# A nanobody against Mycoplasma ribonuclease P protein

The target is the protein component of ribonuclease P from Mycoplasma: MKKKYRLRKITEFKEVLRKGKSIKTSNLIFIYLPKQINKENSKNNIKIGIIIPKKKCKKAVDRNYLKRVIWAIHSNIQLNNLPSCFSIFLYTSYFYSRYQYKKIDFLAIEKDIKKIYSILLKKCS

The starting nanobody, numbered sequentially along its chain, is: QVQLVESGGGLVQAGGSLRLSCAASGSDSFYPGMGWYRQAPGKQRELVAAIGYLGDKEYADSVKGRFTLSRDNAKNTVYLQMNSLKPEDTAVYYCNVRGDEDYWGQGTQVTVSS

The two are predicted to dock like this:
């Protein structure tokens, strides 16, 4: 994932998680905040962060793996076509309950990400 | 789809205290931001206090040090403790919850008499 698409600052994460709106799917929650207030840092790109709470996933190696799943799926997605916003992915409680018992269904996560971006485009047009 | 149940408003003397609460129905829903706005007669609705999912808070300058906001993520409930109330705090207070859309409560009247 190119650095220009990454949400990196803790202040940006906090702002999204206070002011953002949500899109929920079976496996993912997506929180987004349009970038109309904070032009200091940017070109008008989507910026993407991922939060894996320690309460949901205690081992760092597993949290890093779950982040890599989302980034790997993005390798085949055209990000420059998405609206300019700060955004965060989280996994749902449904996902975590199944993760303990089953292998990750990559195709299901990919389907959820594409559905989220389809909805995002409708809400921002 | 989301219902907000507000409570805690009323009439109080200056210097007194009130505690507002707002419970969002739909316990499986994720709400990034929760908070309170207020609107006095003839004025625009203004932010009073907001709290994010991670607990970071924002207060209007006029209420800093007097009002304390908290949330219970398990109950999807936000609380506003209002201390040292002043007549200028008199307004209708509206719960605001962010989700797939912005949701607003019906409003609860707070009246502070001198």
């Amino acid at each position: 994932m190119k650095k220009k698409y990454r949400l990196r600052k803790i202040t940006e994460f906090k702002e999204v998680l206070r002011k953002g709106k949500s899109i929920k799917t079976s496996n993912l929650i997506f929180i987004y905040l349009p970038k109309q207030i904070n032009k200091e840092n940017s070109k008008n790109n989507i910026k993407i962060g991922i939060i894996i709470p320690k309460k949901k996933c205690k081992k760092a190696v597993d949290r890093n793996y779950l982040k890599r799943v989302i980034w790997a799926i993005h390798s085949n997605i055209q990000l420059n076509n998405l609206p300019s916003c700060f955004s965060i992915f989280l996994y749902t409680s449904y996902f975590y309950s199944r993760y303990q018992y089953k292998k990750i269904d990559f195709l299901a996560i990919e389907k959820d990400i594409k559905k989220i971006y389809s909805i995002l485009l409708k809400k921002c047009s | 789809q989301v219902q907000l149940v507000e409570s805690g408003g009323g009439l109080v003397q200056a210097g007194g205290s009130l505690r507002l609460s707002c419970a969002a129905s739909g316990s499986d829903s994720f709400y990034p931001g929760m908070g309170w706005y207020r609107q006095a007669p003839g004025k625009q609705r203004e932010l009073v206090a907001a709290i994010g999912y991670l607990g970071d808070k924002e207060y209007a300058d006029s209420v800093k040090g007097r009002f304390t906001l908290s949330r219970d993520n398990a109950k999807n409930t936000v609380y506003l403790q209002m201390n040292s109330l002043k007549p200028e705090d008199t307004a209708v207070y509206y719960c605001n919850v962010r989700g797939d859309e912005d949701y607003w409560g019906q409003g609860t009247q707070v009246t502070v008499s001198s």

All structures and binding changes described here are computational predictions, not experimental observations.

1. The first step is D28→E in the binder's CDR1, where the backbone of D28 hydrogen-bonds to target K24. What this variant does to predicted binding, relative to the starting design, is reduce it sharply. The model cannot place it reliably on the target. The swap keeps the charge and adds only a methylene group, and the contacts do not explain so large a loss. D28 stays.

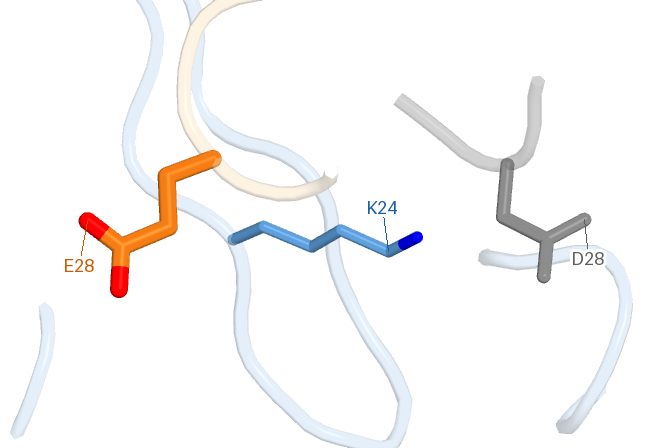
D28→E beside target K24, laid onto the earlier pose, with the old side chain gray, the new one orange and target residues blue. The close-ups each come from a single predicted structure, whose polar contacts are dashed; a bond that most other predictions lack is treated as absent in the text.

2. Next comes D100→L in CDR3, where the aspartate's backbone hydrogen-bonds to target S22. The predicted call is much weaker binding. Again no dependable pose emerges, so there is no telling what the leucine would touch. The starting design remains the current lead.

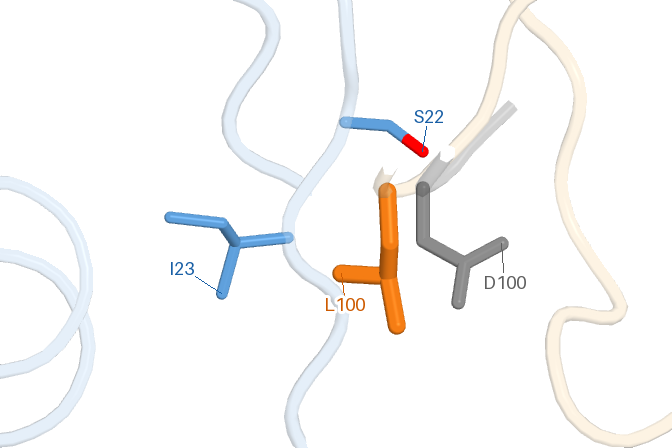
D100→L with target S22 and I23.

3. Consider G52→T in CDR2, where the glycine only grazes target L17 and R18. Predicted affinity rises. The threonine rests against both residues, probably filling space that glycine leaves empty. Elsewhere, binder R98 gains contact with target G20 and binder E101 forms a salt bridge with target K123, while binder D56 loses touch with target K14. This variant becomes the current lead.

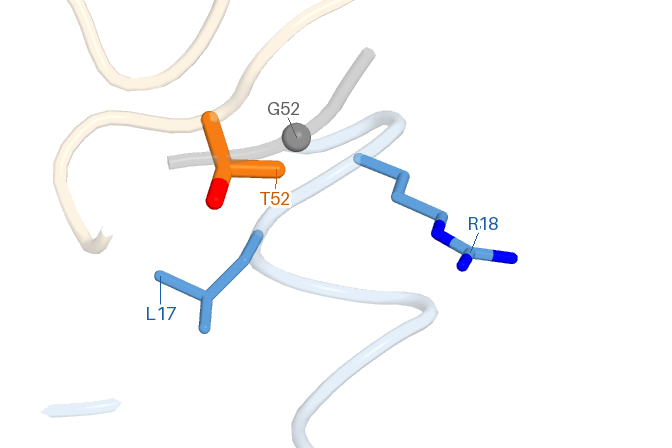
G52→T with target L17 and R18.

4. G99→N alters a CDR3 glycine whose backbone hydrogen-bonds to S22, in a target strand. The binder is now predicted to bind far less readily. The main-chain pairing survives, but a further hydrogen bond to S22 goes, as do the salt bridges from binder E101 to target K21 and K123. The loop may need glycine's small size or flexibility to position its neighbors. G99 stays.

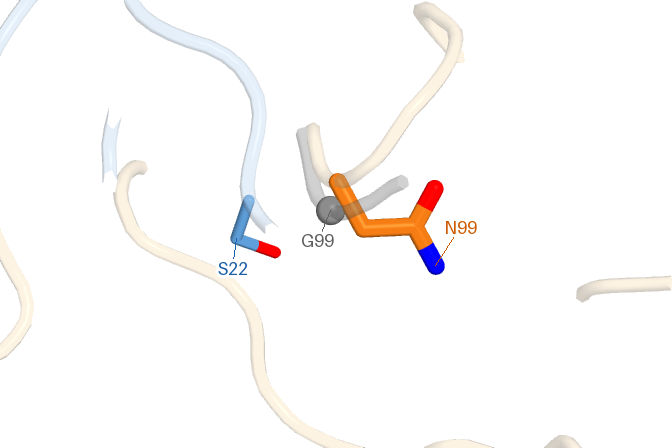
G99→N with target S22.

5. P32→Y replaces a CDR1 proline that lies against target S22 and I31. Put simply, the binder is predicted to hold less tightly. The tyrosine reaches target L17, I31 and L90, but the pose shifts. Binder F30 leaves target I29 and I31 for P53, and binder L54 loses target I51. New contacts from binder D56 and G99 evidently do not compensate. The large ring seems to disturb the existing fit, and the swap is dropped.

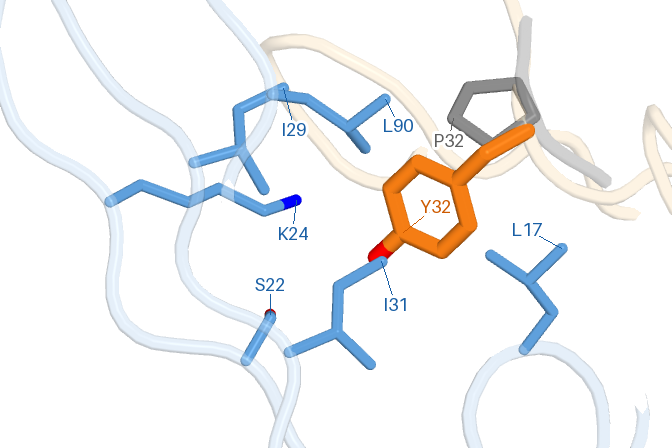
P32→Y with target L17, S22, K24, I29, I31 and L90, the old binder laid onto the new pose.

6. P32→S puts a small polar residue in place of the same proline beside target S22 and I31. Its predicted effect is to reduce binding. The serine still touches I31 and hydrogen-bonds to the backbone of target L17 and G20, but no longer lies against S22. Since both replacements fall short, proline's compact, rigid ring probably matters more than added bulk or hydrogen bonds. P32 stays.

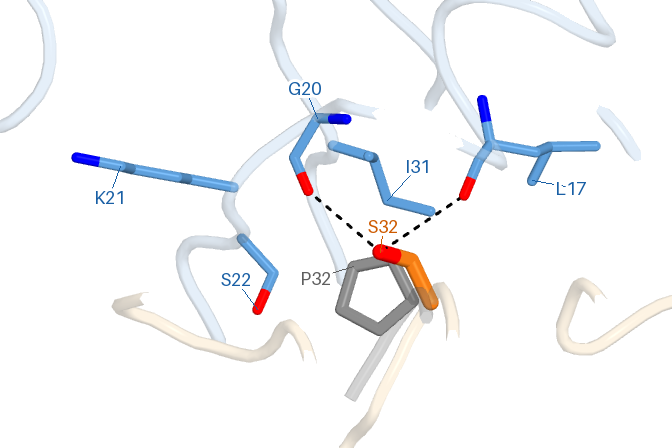
P32→S with target L17, G20, K21, S22 and I31.

7. T52→S removes a methyl group from the threonine that rests on target L17 and R18. The prediction is weaker binding than the current lead. Serine keeps L17 but loses R18, although binder D56 regains target K14. Because the hydroxyl remains, the comparison suggests that the methyl helps complete the fit. T52 is retained.

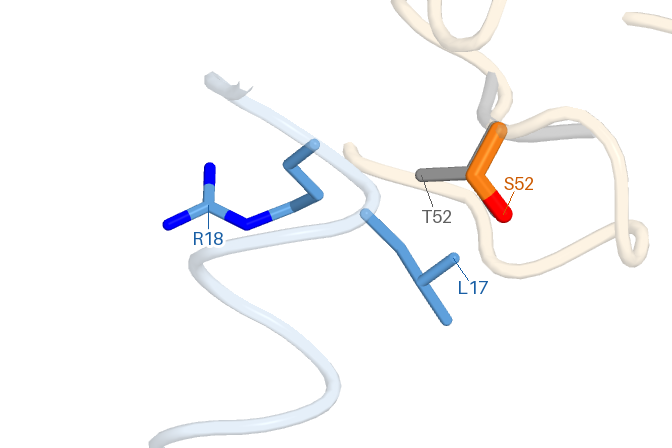
T52→S with target L17 and R18.

8. Consider D100→Q. In the current lead, this aspartate only brushes target K21, S22 and K123. Predicted affinity falls. Glutamine engages those residues just as faintly, and a new hydrogen bond from binder S29 to target K24 does not rescue it. Giving up a negative charge near lysines, with no packing in return, may be the cost. The swap is set aside.

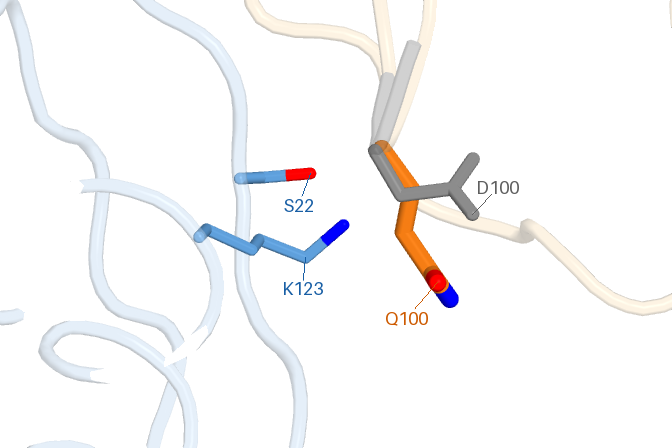
D100→Q with target S22 and K123.

9. T52→E brings a longer, acidic side chain to the site against target L17 and R18. The binder is expected to bind much less readily. Glutamate touches both, and binder Y53 gains contact with target L90, but no salt bridge forms between the glutamate and R18. A carboxylate crowded against leucine may lose its water without finding a partner. T52 stays.

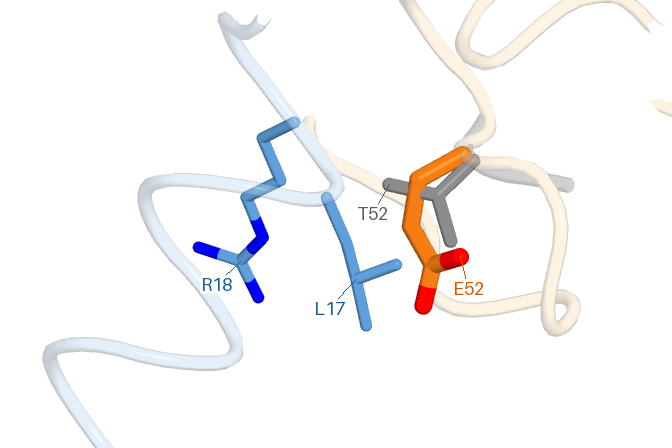
T52→E with target L17 and R18.

10. D100→F places an aromatic ring where aspartate skims target K21, S22 and K123. In the model, this makes the binder hold more tightly. Phenylalanine settles against target I23, I119 and K123, and its backbone hydrogen-bonds to K123. The ring appears to cover a nonpolar patch made by the isoleucines and the lysine's hydrocarbon stem. Given leucine's result, shape probably matters as well as hydrophobicity. This variant becomes the current lead.

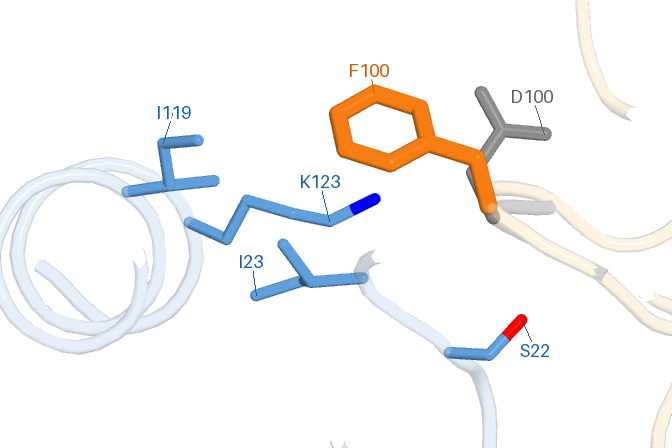
D100→F with target S22, I23, I119 and K123.

11. R98→Y changes a CDR3 arginine that lies along target R18 through K21 and hydrogen-bonds to the backbone of L17, R18 and G20. What the variant does to predicted binding is essentially nothing. Tyrosine touches target K19 and G20 without those hydrogen bonds. Binder A50 gains contact with target R18, while binder D56 loses its salt bridge to it. New packing, and one less positive charge against a basic surface, may offset the losses. The current lead keeps R98.

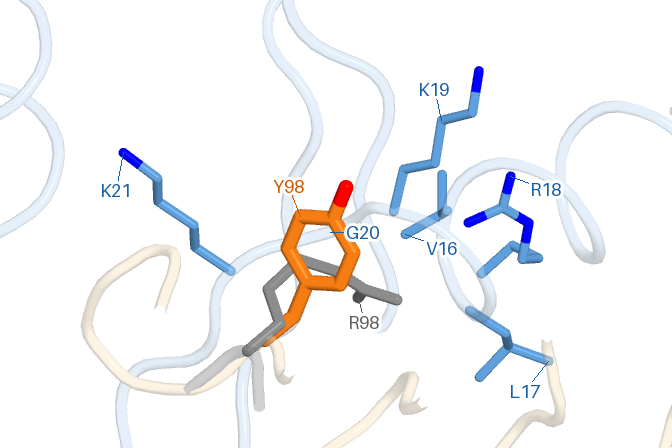
R98→Y with target V16, L17, R18, K19, G20 and K21.

12. F30→M replaces a CDR1 ring that sits on target I29 and I31, at a position whose backbone hydrogen-bonds to target S22. The predicted call is a steep loss of binding. The model finds no trustworthy placement. Methionine is also nonpolar, but its flexible chain may be a poor substitute for a broad, rigid face over these strand residues. F30 stays.

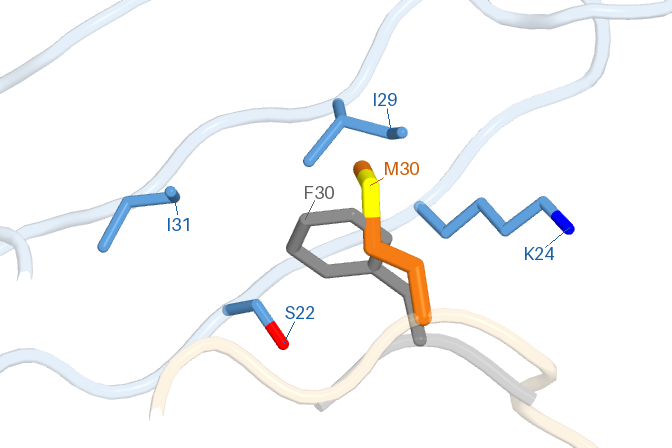
F30→M, laid onto the earlier pose, with target S22, K24, I29 and I31.

13. Consider F100→K, which removes the ring lying on target I23, I119 and K123. Predicted affinity drops sharply. Lysine makes only glancing contact with target K21, S22 and K123. Binder R98 also loses its packing against target R18 and its hydrogen bonds to the L17 and R18 backbone. Uncovering the patch probably hurts, and repulsion from the target's lysines may add to it. F100 stays.

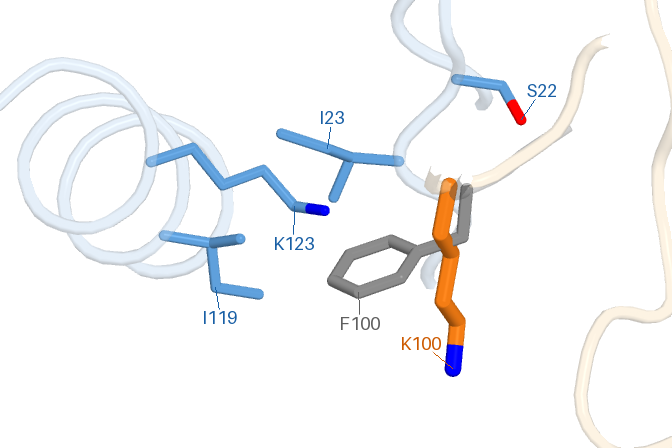
F100→K with target S22, I23, I119 and K123.

14. S29→Q lengthens a CDR1 residue that scarcely meets target K24. The binder is now predicted to bind more readily. Glutamine hardly touches K24 either, but neighboring binder D28 forms a salt bridge with it. The benefit may therefore be indirect, through a loop arrangement that presents the aspartate better. The swap joins the current lead.

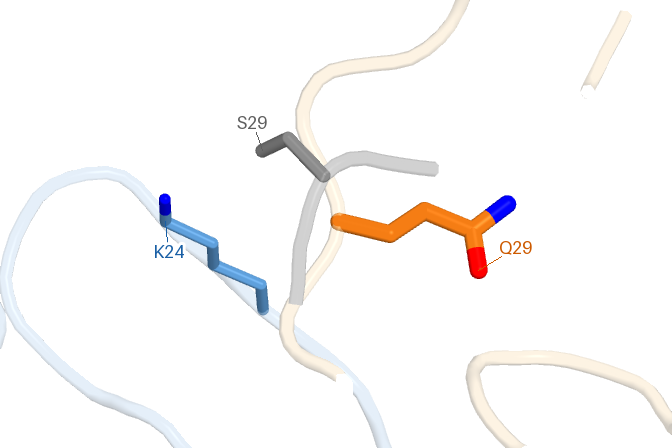
S29→Q with target K24.

15. R98→P replaces the arginine that, in the current lead, runs along target R18 through K21 and hydrogen-bonds to the backbone from L17 through G20. Put simply, the modelled grip becomes far weaker. No reliable pose is found. Since tyrosine is tolerated, losing arginine's hydrogen bonds is unlikely to be the whole cause. Proline lacks reach and may distort the backbone leading into G99. R98 stays.

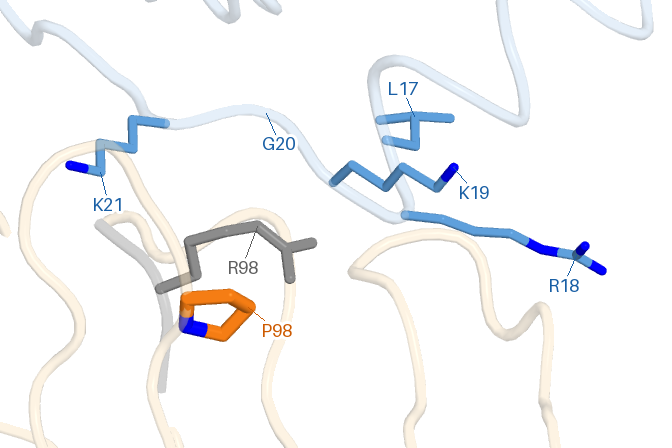
R98→P, laid onto the earlier pose, with target L17, R18, K19, G20 and K21.

16. F100→S puts a small hydroxyl side chain where the ring meets target I23, I119 and K123. Its predicted effect is to reduce binding greatly. Serine only skirts target K21, S22 and K123. Binder L54 gains target I51, but the salt bridge from binder D28 to target K24 disappears. As serine is uncharged, the loss points to the value of the ring's packing. F100 is retained.

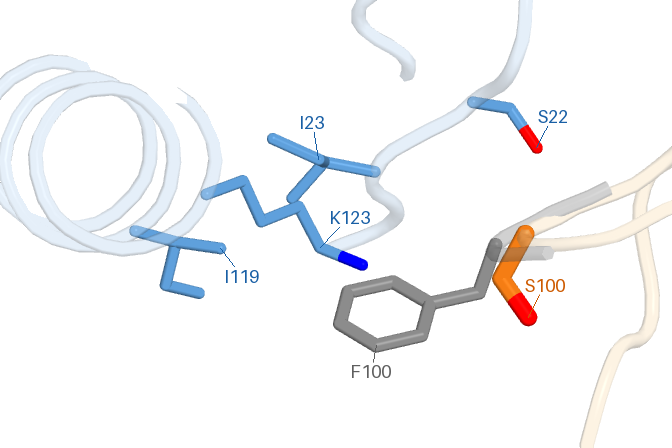
F100→S with target S22, I23, I119 and K123.

The best design overall carries S29→Q + G52→T + D100→F. It is predicted to bind far better than the starting nanobody, with a confidently modelled interface.

Its sequence is: QVQLVESGGGLVQAGGSLRLSCAASGSDQFYPGMGWYRQAPGKQRELVAAITYLGDKEYADSVKGRFTLSRDNAKNTVYLQMNSLKPEDTAVYYCNVRGFEDYWGQGTQVTVSS

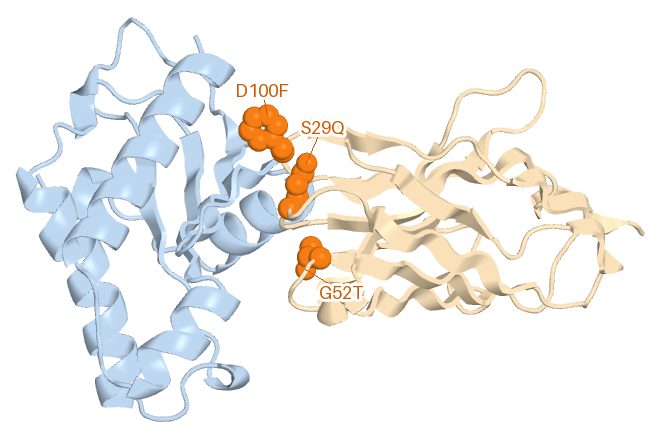
The final complex, with the target pale blue, the binder pale orange and the side chains that differ from the start as orange spheres.

For this target, the predictions favor closely fitted nonpolar contacts around a backbone pairing between binder G99 and target S22. They favor aromatic rings at binder positions 30, over target I29 and I31, and 100, over target I23, I119 and K123. Compact residues suit the other packing sites: proline at 32 against target S22 and I31, and threonine at 52 against target L17 and R18. Position 98 accepts a large side chain, arginine or tyrosine, along target K19 and G20.

Acidic binder residues meet the surrounding positive charges: D28 pairs with target K24, apparently helped by Q29, while D56 pairs with R18 and E101 with K21 and K123. Charge alone is a poor guide, however, since glutamate fares badly at both 28 and 52. The predictions also disfavor tyrosine or serine at 32, serine at 52, proline at 98, asparagine at 99 and polar residues at 100. Nor does any nonpolar group do in place of a ring: methionine at 30 and leucine at 100 are both changes to avoid.